# A Tryptophan and Its Charged Neighbors: A Minibinder on a Histidine Phosphatase Family Protein

## The site and the starting binder

A single tryptophan gives this site its character. It sits in a loop of a histidine phosphatase family protein from Gammaproteobacteria, offering a binder a broad, flat aromatic surface in strongly charged surroundings. The family is named for a histidine that carries phosphate during catalysis.

The binder was a minibinder of 91 residues. Each mutant was compared with the best design so far, and its changes were kept only if it was predicted to bind better. No laboratory test stands behind any structure or effect on binding described here; all of them come from structure prediction.

Target sequence: MKHLLIVRHAKSAWSDASLRDFDRPLNKRGEHDAPEMGARLKSRSLVPQQMIASPARRALRTAQLLAAQFDYPVADIEIVDGLYEAGTGDWLALIGALPEALECVLAVGHNPTITELANLLCPAARIDNVPTCGVLHLGYGSTPWCAVAGTRPLEWDFDYPKR

Starting binder sequence: MEKLSFEERVEEAIKILEEALEELEKRKGRIPKSDLKEGKVFIERLKRAVEDPSLAGPARYAYESSNVPSDRLDKLLEEILEELEKRKKKQ

Predicted complex (target, then binder):
């Protein structure tokens, strides 16, 4: 069984107008929400073998807070520069290139692309908009990673803060 | 005035959010268009939910979905959404 966890970064701060968008941090709500969502994933035994994140400060920090819940070494988070301005094609290429030995992968990115990707991979979920720190879990059977884009998941769950 | 009415608290929150979105639109450089759109959707759903509490769920979802400059408002917005959800139950 392969598990894909698609995450939108947690809520970010806007208080410092001098920062580039790339450098905007999480706000207090985001700092609180990310550990809670990580704990929910851990309670479901959805602990990733590989974590991937956009290099943007808010996305990487979200991944780091999740990693703490999984006892996943922060240094092992794979930073993929292209995810900062990725489209769905870039995401599908990333997913399709995942090593077959990996059975559970978590990746953190940005809207609108995370919402578009969620509906591309799992139209049955009918997701209007993936909330900040929202998590779409997709479970695939014996499907190789390179075939995930053309396959509907066997199971899915969509969760988010305050649900 | 410590005892603002519910409606007065909602109006205050909306004013602050609208001002924050206007300020975001005026910033030089990269403008996060998706965050602006999300903020506008939340404000609209909040206004509608005040008039019709059956829409409290859509307003809550828009708040959770949005990446608006709400840092100082999160406690107030939570109180507003909780009250709308209580009013929904009484319908």
């Amino acid at each position: 069984m392969k598990h894909l966890l698609i995450v939108r970064h947690a809520k970010s701060a806007w208080s410092d107008a001098s920062l580039r968008d790339f450098d905007r941090p999480l706000n207090k709500r985001g700092e609180h929400d990310a550990p809670e969502m990580g704990a929910r994933l851990k309670s479901r035994s959805l602990v990733p073998q590989q974590m991937i994140a956009s290099p943007a400060r808010r996305a990487l920090r979200t991944a780091q807070l999740l990693a703490a819940q999984f006892d996943y070494p922060v240094a092992d988070i794979e930073i993929v520069d292209g995810l900062y301005e990725a489209g769905t094609g870039d995401w599908l290429a990333l997913i399709g290139a995942l090593p077959e030995a990996l059975e559970c992968v978590l990746a953190v990115g940005h809207n609108p692309t995370i919402t578009e990707l969620a509906n591309l991979l799992c139209p049955a979920a009918r997701i209007d908009n993936v909330p900040t720190c929202g998590v779409l879990h997709l479970g695939y059977g014996s499907t190789p990673w390179c075939a995930v884009a053309g396959t509907r998941p066997l199971e899915w769950d969509f969760d988010y803060p305050k649900r | 005035m410590e005892k603002l009415s519910f409606e007065e608290r909602v109006e205050e929150a909306i004013k602050i959010l609208e001002e924050a979105l206007e300020e975001l639109e005026k910033r030089k450089g990269r403008i996060p268009k998706s965050d602006l759109k999300e903020g506008k959707v939340f404000i609209e759903r909040l206004k509608r939910a005040v008039e019709d509490p059956s829409l409290a769920g859509p307003a809550r979802y828009a708040y959770e979905s949005s990446n608006v400059p709400s840092d100082r408002l999160d406690k107030l917005l939570e109180e507003i959404l909780e009250e709308l959800e209580k009013r929904k139950k009484k319908q």

The tryptophan is W14 of the target. In the starting model, the binder's L24, P32, D35 and P69 lay against it, and the side chain of R27 hydrogen-bonded to its backbone. Around it, charges were paired: the binder's D35 and E38 with the target's R8, E64 with R29, E78 with K162, and R30 with E85. A less polar patch, the target's P131 and Y160, met Y61 on helix 3 of the binder.

## The end of helix 4 and the middle of helix 3

The first mutant replaced K88, near the end of the binder's helix 4, with alanine. The K88A change was predicted to help binding, by a plain margin. Neither K88 nor A88 had a steady contact with the target. The binder's S34 gained a contact with the target's P112, but the contacts do not really explain the gain. A88 was carried forward.

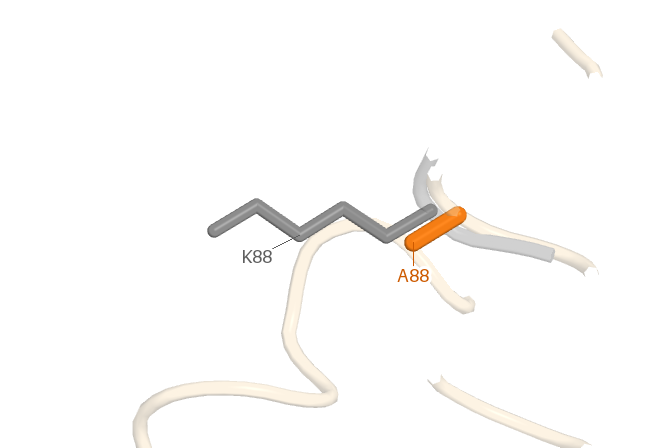
Close-up of K88A, with the old side chain in gray and the new one in orange; no target residue, which would be blue, is near enough to be drawn. Only one of the repeated predictions is pictured each time, with dashes for its possible hydrogen bonds; the description keeps to bonds found in a majority of the models.

The next mutant carried S65L, in the middle of helix 3. S65L was predicted to make binding much weaker. S65 had lain beside the target's N129, with its backbone hydrogen-bonded to R8. L65 turned to P131 and Y160 instead, and the backbone bond was lost. So were R27's bond to the W14 backbone and R45's salt bridge with D128. Leucine was probably too bulky for this spot. S65 stayed in the best design so far.

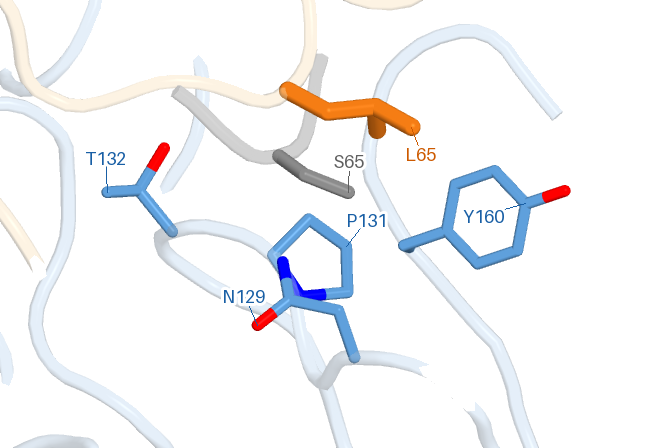
Close-up of S65L beside the target's N129, P131, T132 and Y160.

Another mutant combined S65V with V68A, the latter in the loop after helix 3. For this pair of changes against the target, the prediction was strongly favorable. V65 kept its backbone bond to R8 and its contact with N129, and added one with P131. V68 had only grazed W14, whereas the backbone of A68 hydrogen-bonded with S12 and W14. The binder's A20 and L21 also came to rest on W14. Small nonpolar side chains seem to suit both places, though the pair cannot show how much each contributed. Both changes were carried forward.

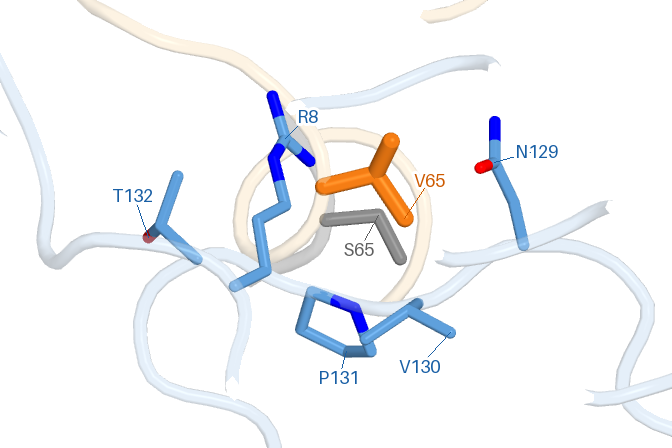
Close-up of S65V beside the target's R8, N129, V130, P131 and T132.

## The outer side of helix 3 and the arginines

Y63F removed a hydroxyl group from helix 3. After Y63F, the binder was predicted to hold on to the target about as tightly as the best design so far. The backbone bond from position 63 to the target's K11 survived, while the side chain's contact with K11 was lost. Nearby, the binder's D74 gained a salt bridge with K11. The tyrosine's hydroxyl had no recorded bond to the target, so its removal may have cost little. Y63 was retained.

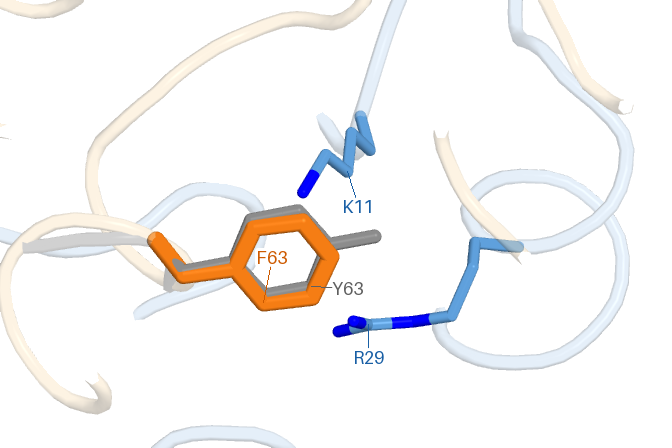
Close-up of Y63F beside the target's K11 and R29.

The following mutant joined R27F, in the loop after helix 1, to R60L on helix 3. Together, the R27F and R60L changes were predicted to hurt binding. The R27 side chain had hydrogen-bonded to the backbone of W14 and S15 and lain against A17; F27 kept only the A17 contact. R60 had sat near the target's K162, a like charge, but L60 found no steady contact of its own. Phenylalanine's side chain cannot hydrogen-bond as arginine's does, which may explain the loss, although R60L was not tested apart. Neither change was kept.

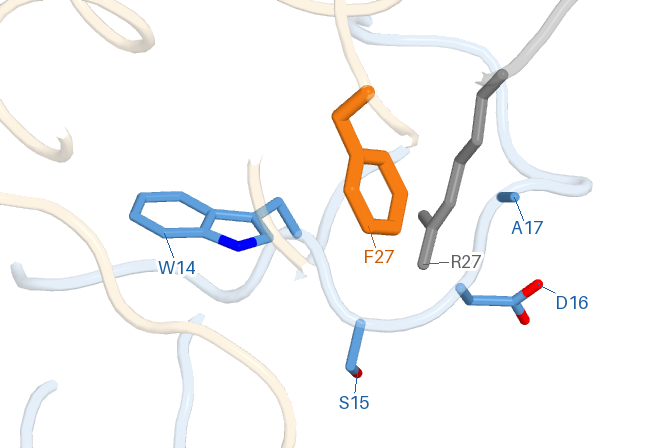
Close-up of R27F, with the old binder laid onto the new pose, near the target's W14, S15, D16 and A17.

R60Q was then paired with V65I. The two changes were predicted to make binding weaker. Q60 removed the like charge near K162 but made no steady contact, and I65 reproduced every contact of V65. Elsewhere, R27 lost its bond to the S15 backbone, and P69 lost a backbone bond with W14. The contacts at the two changed positions do not explain the result, and either change could be responsible. R60 and V65 remained.

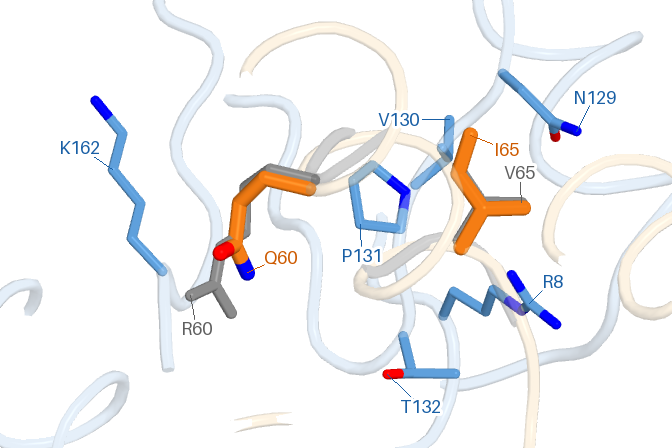
Close-up of V65I and R60Q beside the target's R8, N129, V130, P131, T132 and K162.

R30K exchanged one positive side chain for another in the loop before helix 2. For R30K against the target, the prediction was no real effect. R30 had formed a salt bridge with D21 and a hydrogen bond to Y84, despite the like charge of the target's R58 nearby. K30 formed a salt bridge with E85 instead. Keeping a positive charge among acidic residues may be why little changed. R30 was retained.

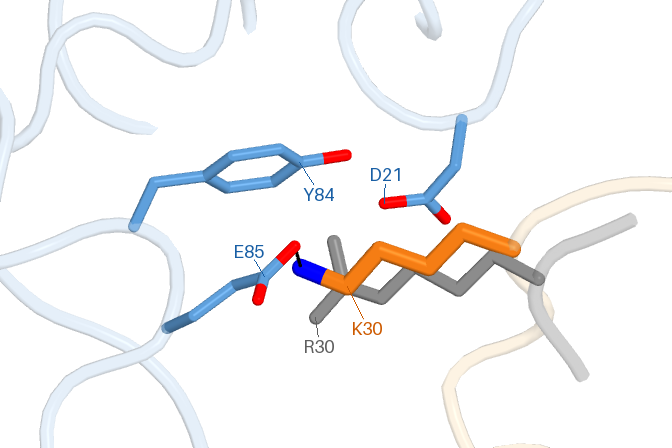
Close-up of R30K beside the target's D21, Y84 and E85.

The next mutant combined I16E on helix 1 with E64L on helix 3. After these changes, the binder was predicted to hold on to the target more tightly than the best design so far, by a plain margin. Position 16 had no steady contact before or after. E64 gave up its salt bridge with R29, but L64 kept the backbone bonds with T132 and the contacts with P131 and K162, and added Y160. Leucine's nonpolar side chain probably suits the proline and tyrosine, though the pair does not isolate its effect. Both changes were carried forward.

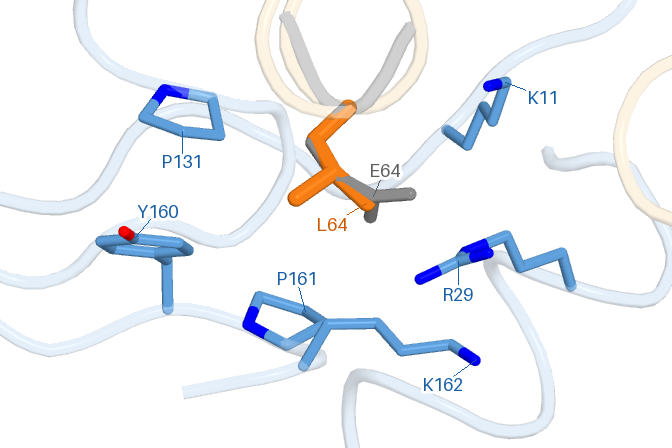
Close-up of E64L beside the target's K11, R29, P131, Y160, P161 and K162.

## The tryptophan face and helix 2

L24A and R27E altered two residues near W14 at once. The L24A and R27E changes were predicted to hurt binding. L24 had lain against W14, but A24 reached nothing steadily. E27 lost both of R27's bonds to the W14 and S15 backbone and only brushed A17. The binder's A20 also lost its hold on W14, although I31 gained one. Less nonpolar surface against the tryptophan is a likely part of the cause, but the two changes cannot be separated. L24 and R27 stayed.

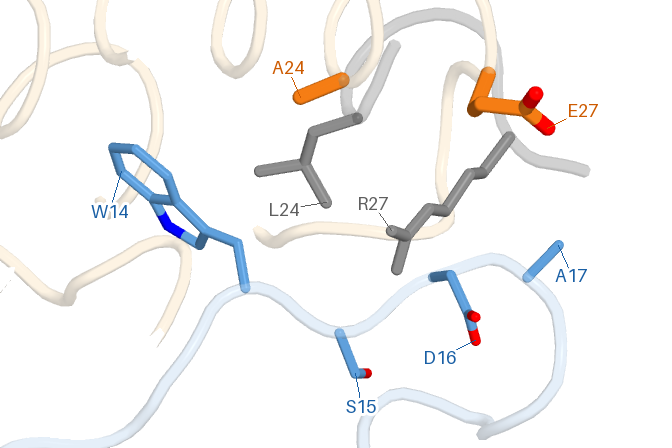
Close-up of R27E and L24A beside the target's W14, S15, D16 and A17.

E38D, on helix 2, was tried with S66N, in the loop after helix 3. Together they were predicted to make binding weaker. E38 had formed a salt bridge with the target's R8 and a hydrogen bond to N111; D38 bonded to N129 instead. N66 kept the backbone bond to K11 that S66 had made. Aspartate is shorter than glutamate, which may account for the lost pairing with R8, but S66N could also have contributed. Neither change was kept.

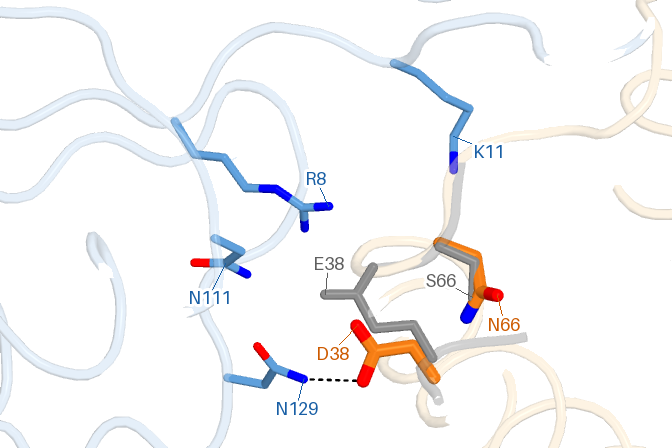
Close-up of E38D and S66N beside the target's R8, K11, N111 and N129.

K33E reversed a charge on helix 2. For K33E against the target, the prediction was again no real effect. Neither K33 nor E33 had a steady contact with the target, which fits that result. There were shifts elsewhere: R30 lost its salt bridge with E85, and P32 gained a contact with D21. K33 was retained.

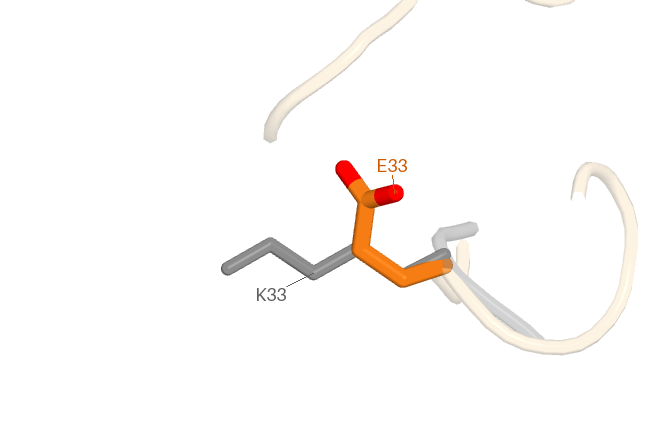
Close-up of K33E, with no target residue near enough to be drawn.

A20G, on helix 1, was combined with Y63F. After the two changes, the binder was predicted to hold on about as tightly as before. A20 had lain against W14, which G20 only skimmed. F63 kept the backbone bond to K11 and gained a contact with R29, while D74 exchanged its bond to N27 for a salt bridge with R29. Alanine's side chain is small, so trimming it may have cost little. A20 and Y63 stayed.

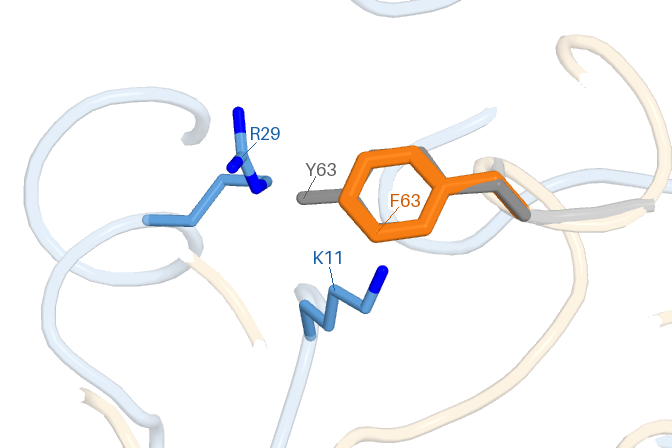
Close-up of Y63F beside the target's K11 and R29.

## The loop after helix 3 and its supports

S66A removed another hydroxyl group. The S66A change was predicted to be neutral for binding. The bond from position 66 to the target's K11 came from the binder's backbone and persisted in A66, a likely reason that the side chain mattered little. S66 was retained.

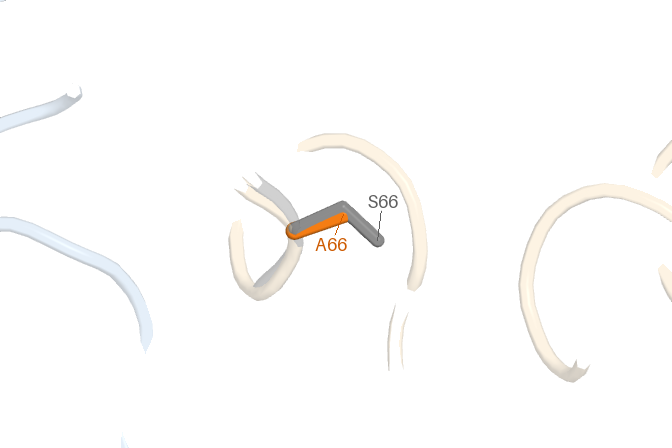
Close-up of S66A, with no target residue near enough to be drawn.

E19K was paired with A20G on helix 1. The two changes were predicted to make binding no different. Position 19 had no steady contact with either side chain, and G20 again lost most of alanine's contact with W14. The binder's L17 moved onto the tryptophan, perhaps making up for that loss. E19 and A20 remained.

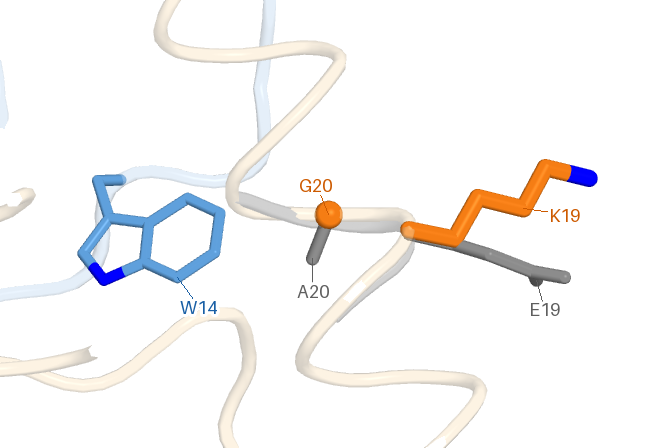
Close-up of A20G and E19K beside the target's W14.

R27L was joined to A68V. For this pair against the target, the prediction was unfavorable. L27 lost R27's bonds to the W14 and S15 backbone and scarcely met A17. V68 gained a contact with K11 and kept backbone bonds with S12 and W14, but lost a further one to W14. D74's salt bridge with K11 also disappeared. Leucine's inability to replace arginine's hydrogen bonds is a plausible cause, with V68 a possible contributor. Neither change was kept.

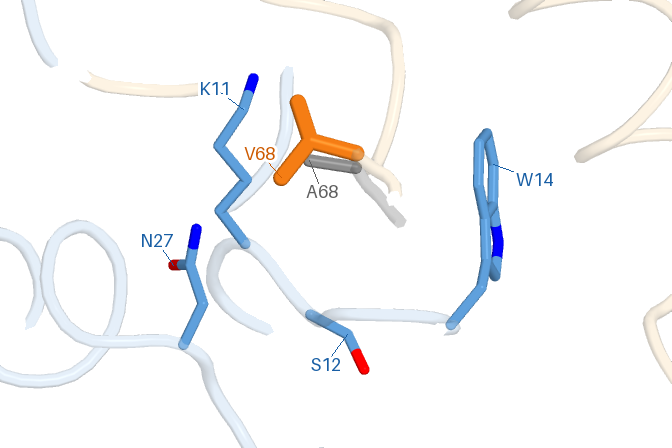
Close-up of A68V beside the target's K11, S12, W14 and N27.

S70L placed a larger side chain at the end of the same loop. After S70L, the binder was predicted to hold on to the target more loosely than the best design so far. S70 had only grazed S15, and L70 only grazed K11. The larger differences lay elsewhere: A20 and L21 came away from W14, and R27 lost its bond to the S15 backbone. Leucine's bulk may have disturbed the fit around the tryptophan. S70 was retained.

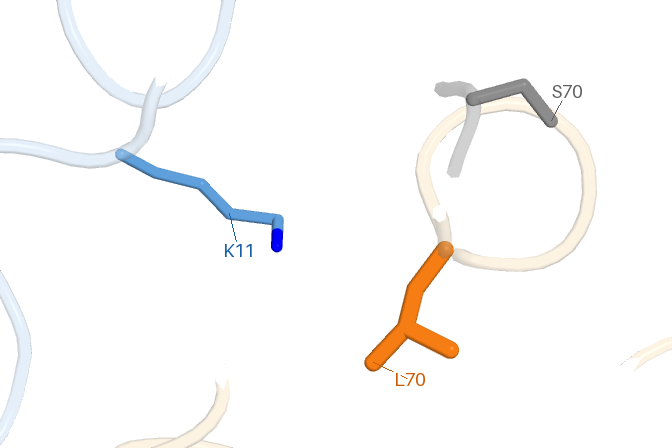
Close-up of S70L, with the old binder laid onto the new pose, near the target's K11.

A68P was combined with D74E on helix 4. These changes were predicted to hurt binding badly. P68 touched K11 but lost the backbone bonds that A68 had made with S12 and W14. E74 kept the bond to N27 but exchanged D74's salt bridge with K11 for a contact with R29. A20 and L21 again left W14. Proline's backbone has less capacity for hydrogen bonding, a likely factor, though D74E was not isolated. A68 and D74 stayed.

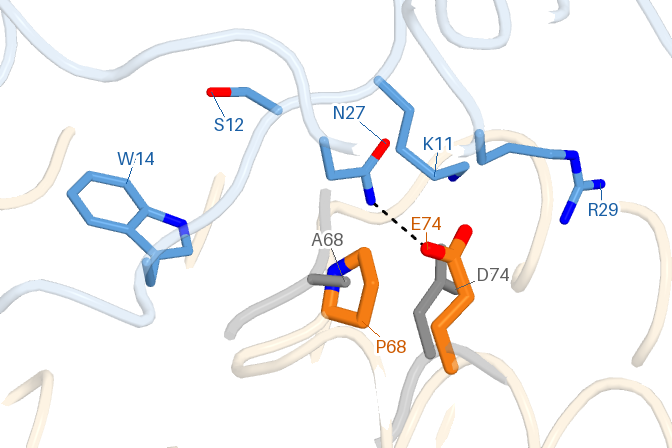
Close-up of A68P and D74E beside the target's K11, S12, W14, N27 and R29.

The overall best was therefore the mutant that added I16E and E64L to K88A, S65V and V68A. It was predicted to bind far better than the starting design.

Final binder sequence: MEKLSFEERVEEAIKELEEALEELEKRKGRIPKSDLKEGKVFIERLKRAVEDPSLAGPARYAYLVSNAPSDRLDKLLEEILEELEKRAKKQ

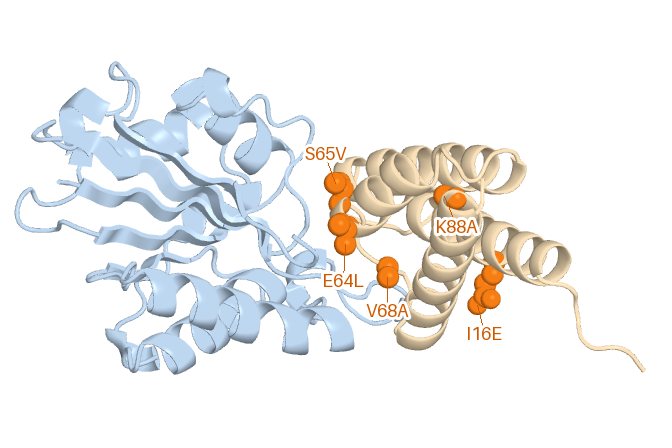
The whole final complex, with the target in pale blue, the binder in pale orange, and the side chains that differ from the start as orange spheres.

## What this target wants from a binder

Above all, the predictions favor a close fit around the target's W14. Nonpolar residues on helix 1, especially L21 and L24, should face it, while A20 can apparently be trimmed to glycine. Arginine is the best-supported choice at 27, where its side chain bonds to the W14 and S15 backbone. Phenylalanine, glutamate and leucine there all came with weaker predicted binding, though always alongside a second change.

The loop after helix 3 favors small side chains. Alanine at 68 accompanied a large predicted gain; valine and proline there appeared in weaker pairs. Serine should stay at 70, where leucine alone was unfavorable. At 66, serine and alanine served equally well.

On helix 3, valine is favored at 65 and leucine at 64, facing P131 and its neighbors. Leucine at 65 is best avoided, and isoleucine there remains doubtful. Position 63 accepts tyrosine or phenylalanine.

Charges should oppose the target's own. Arginine or lysine at 30 suits D21 and E85, glutamate at 38 suits R8, and aspartate at 74 suits K11. Shortening E38 or lengthening D74 is a risk, though neither was tested alone. Removing R60's charge near K162 brought no predicted benefit in either pair that tried it, so relieving a like charge is not enough by itself.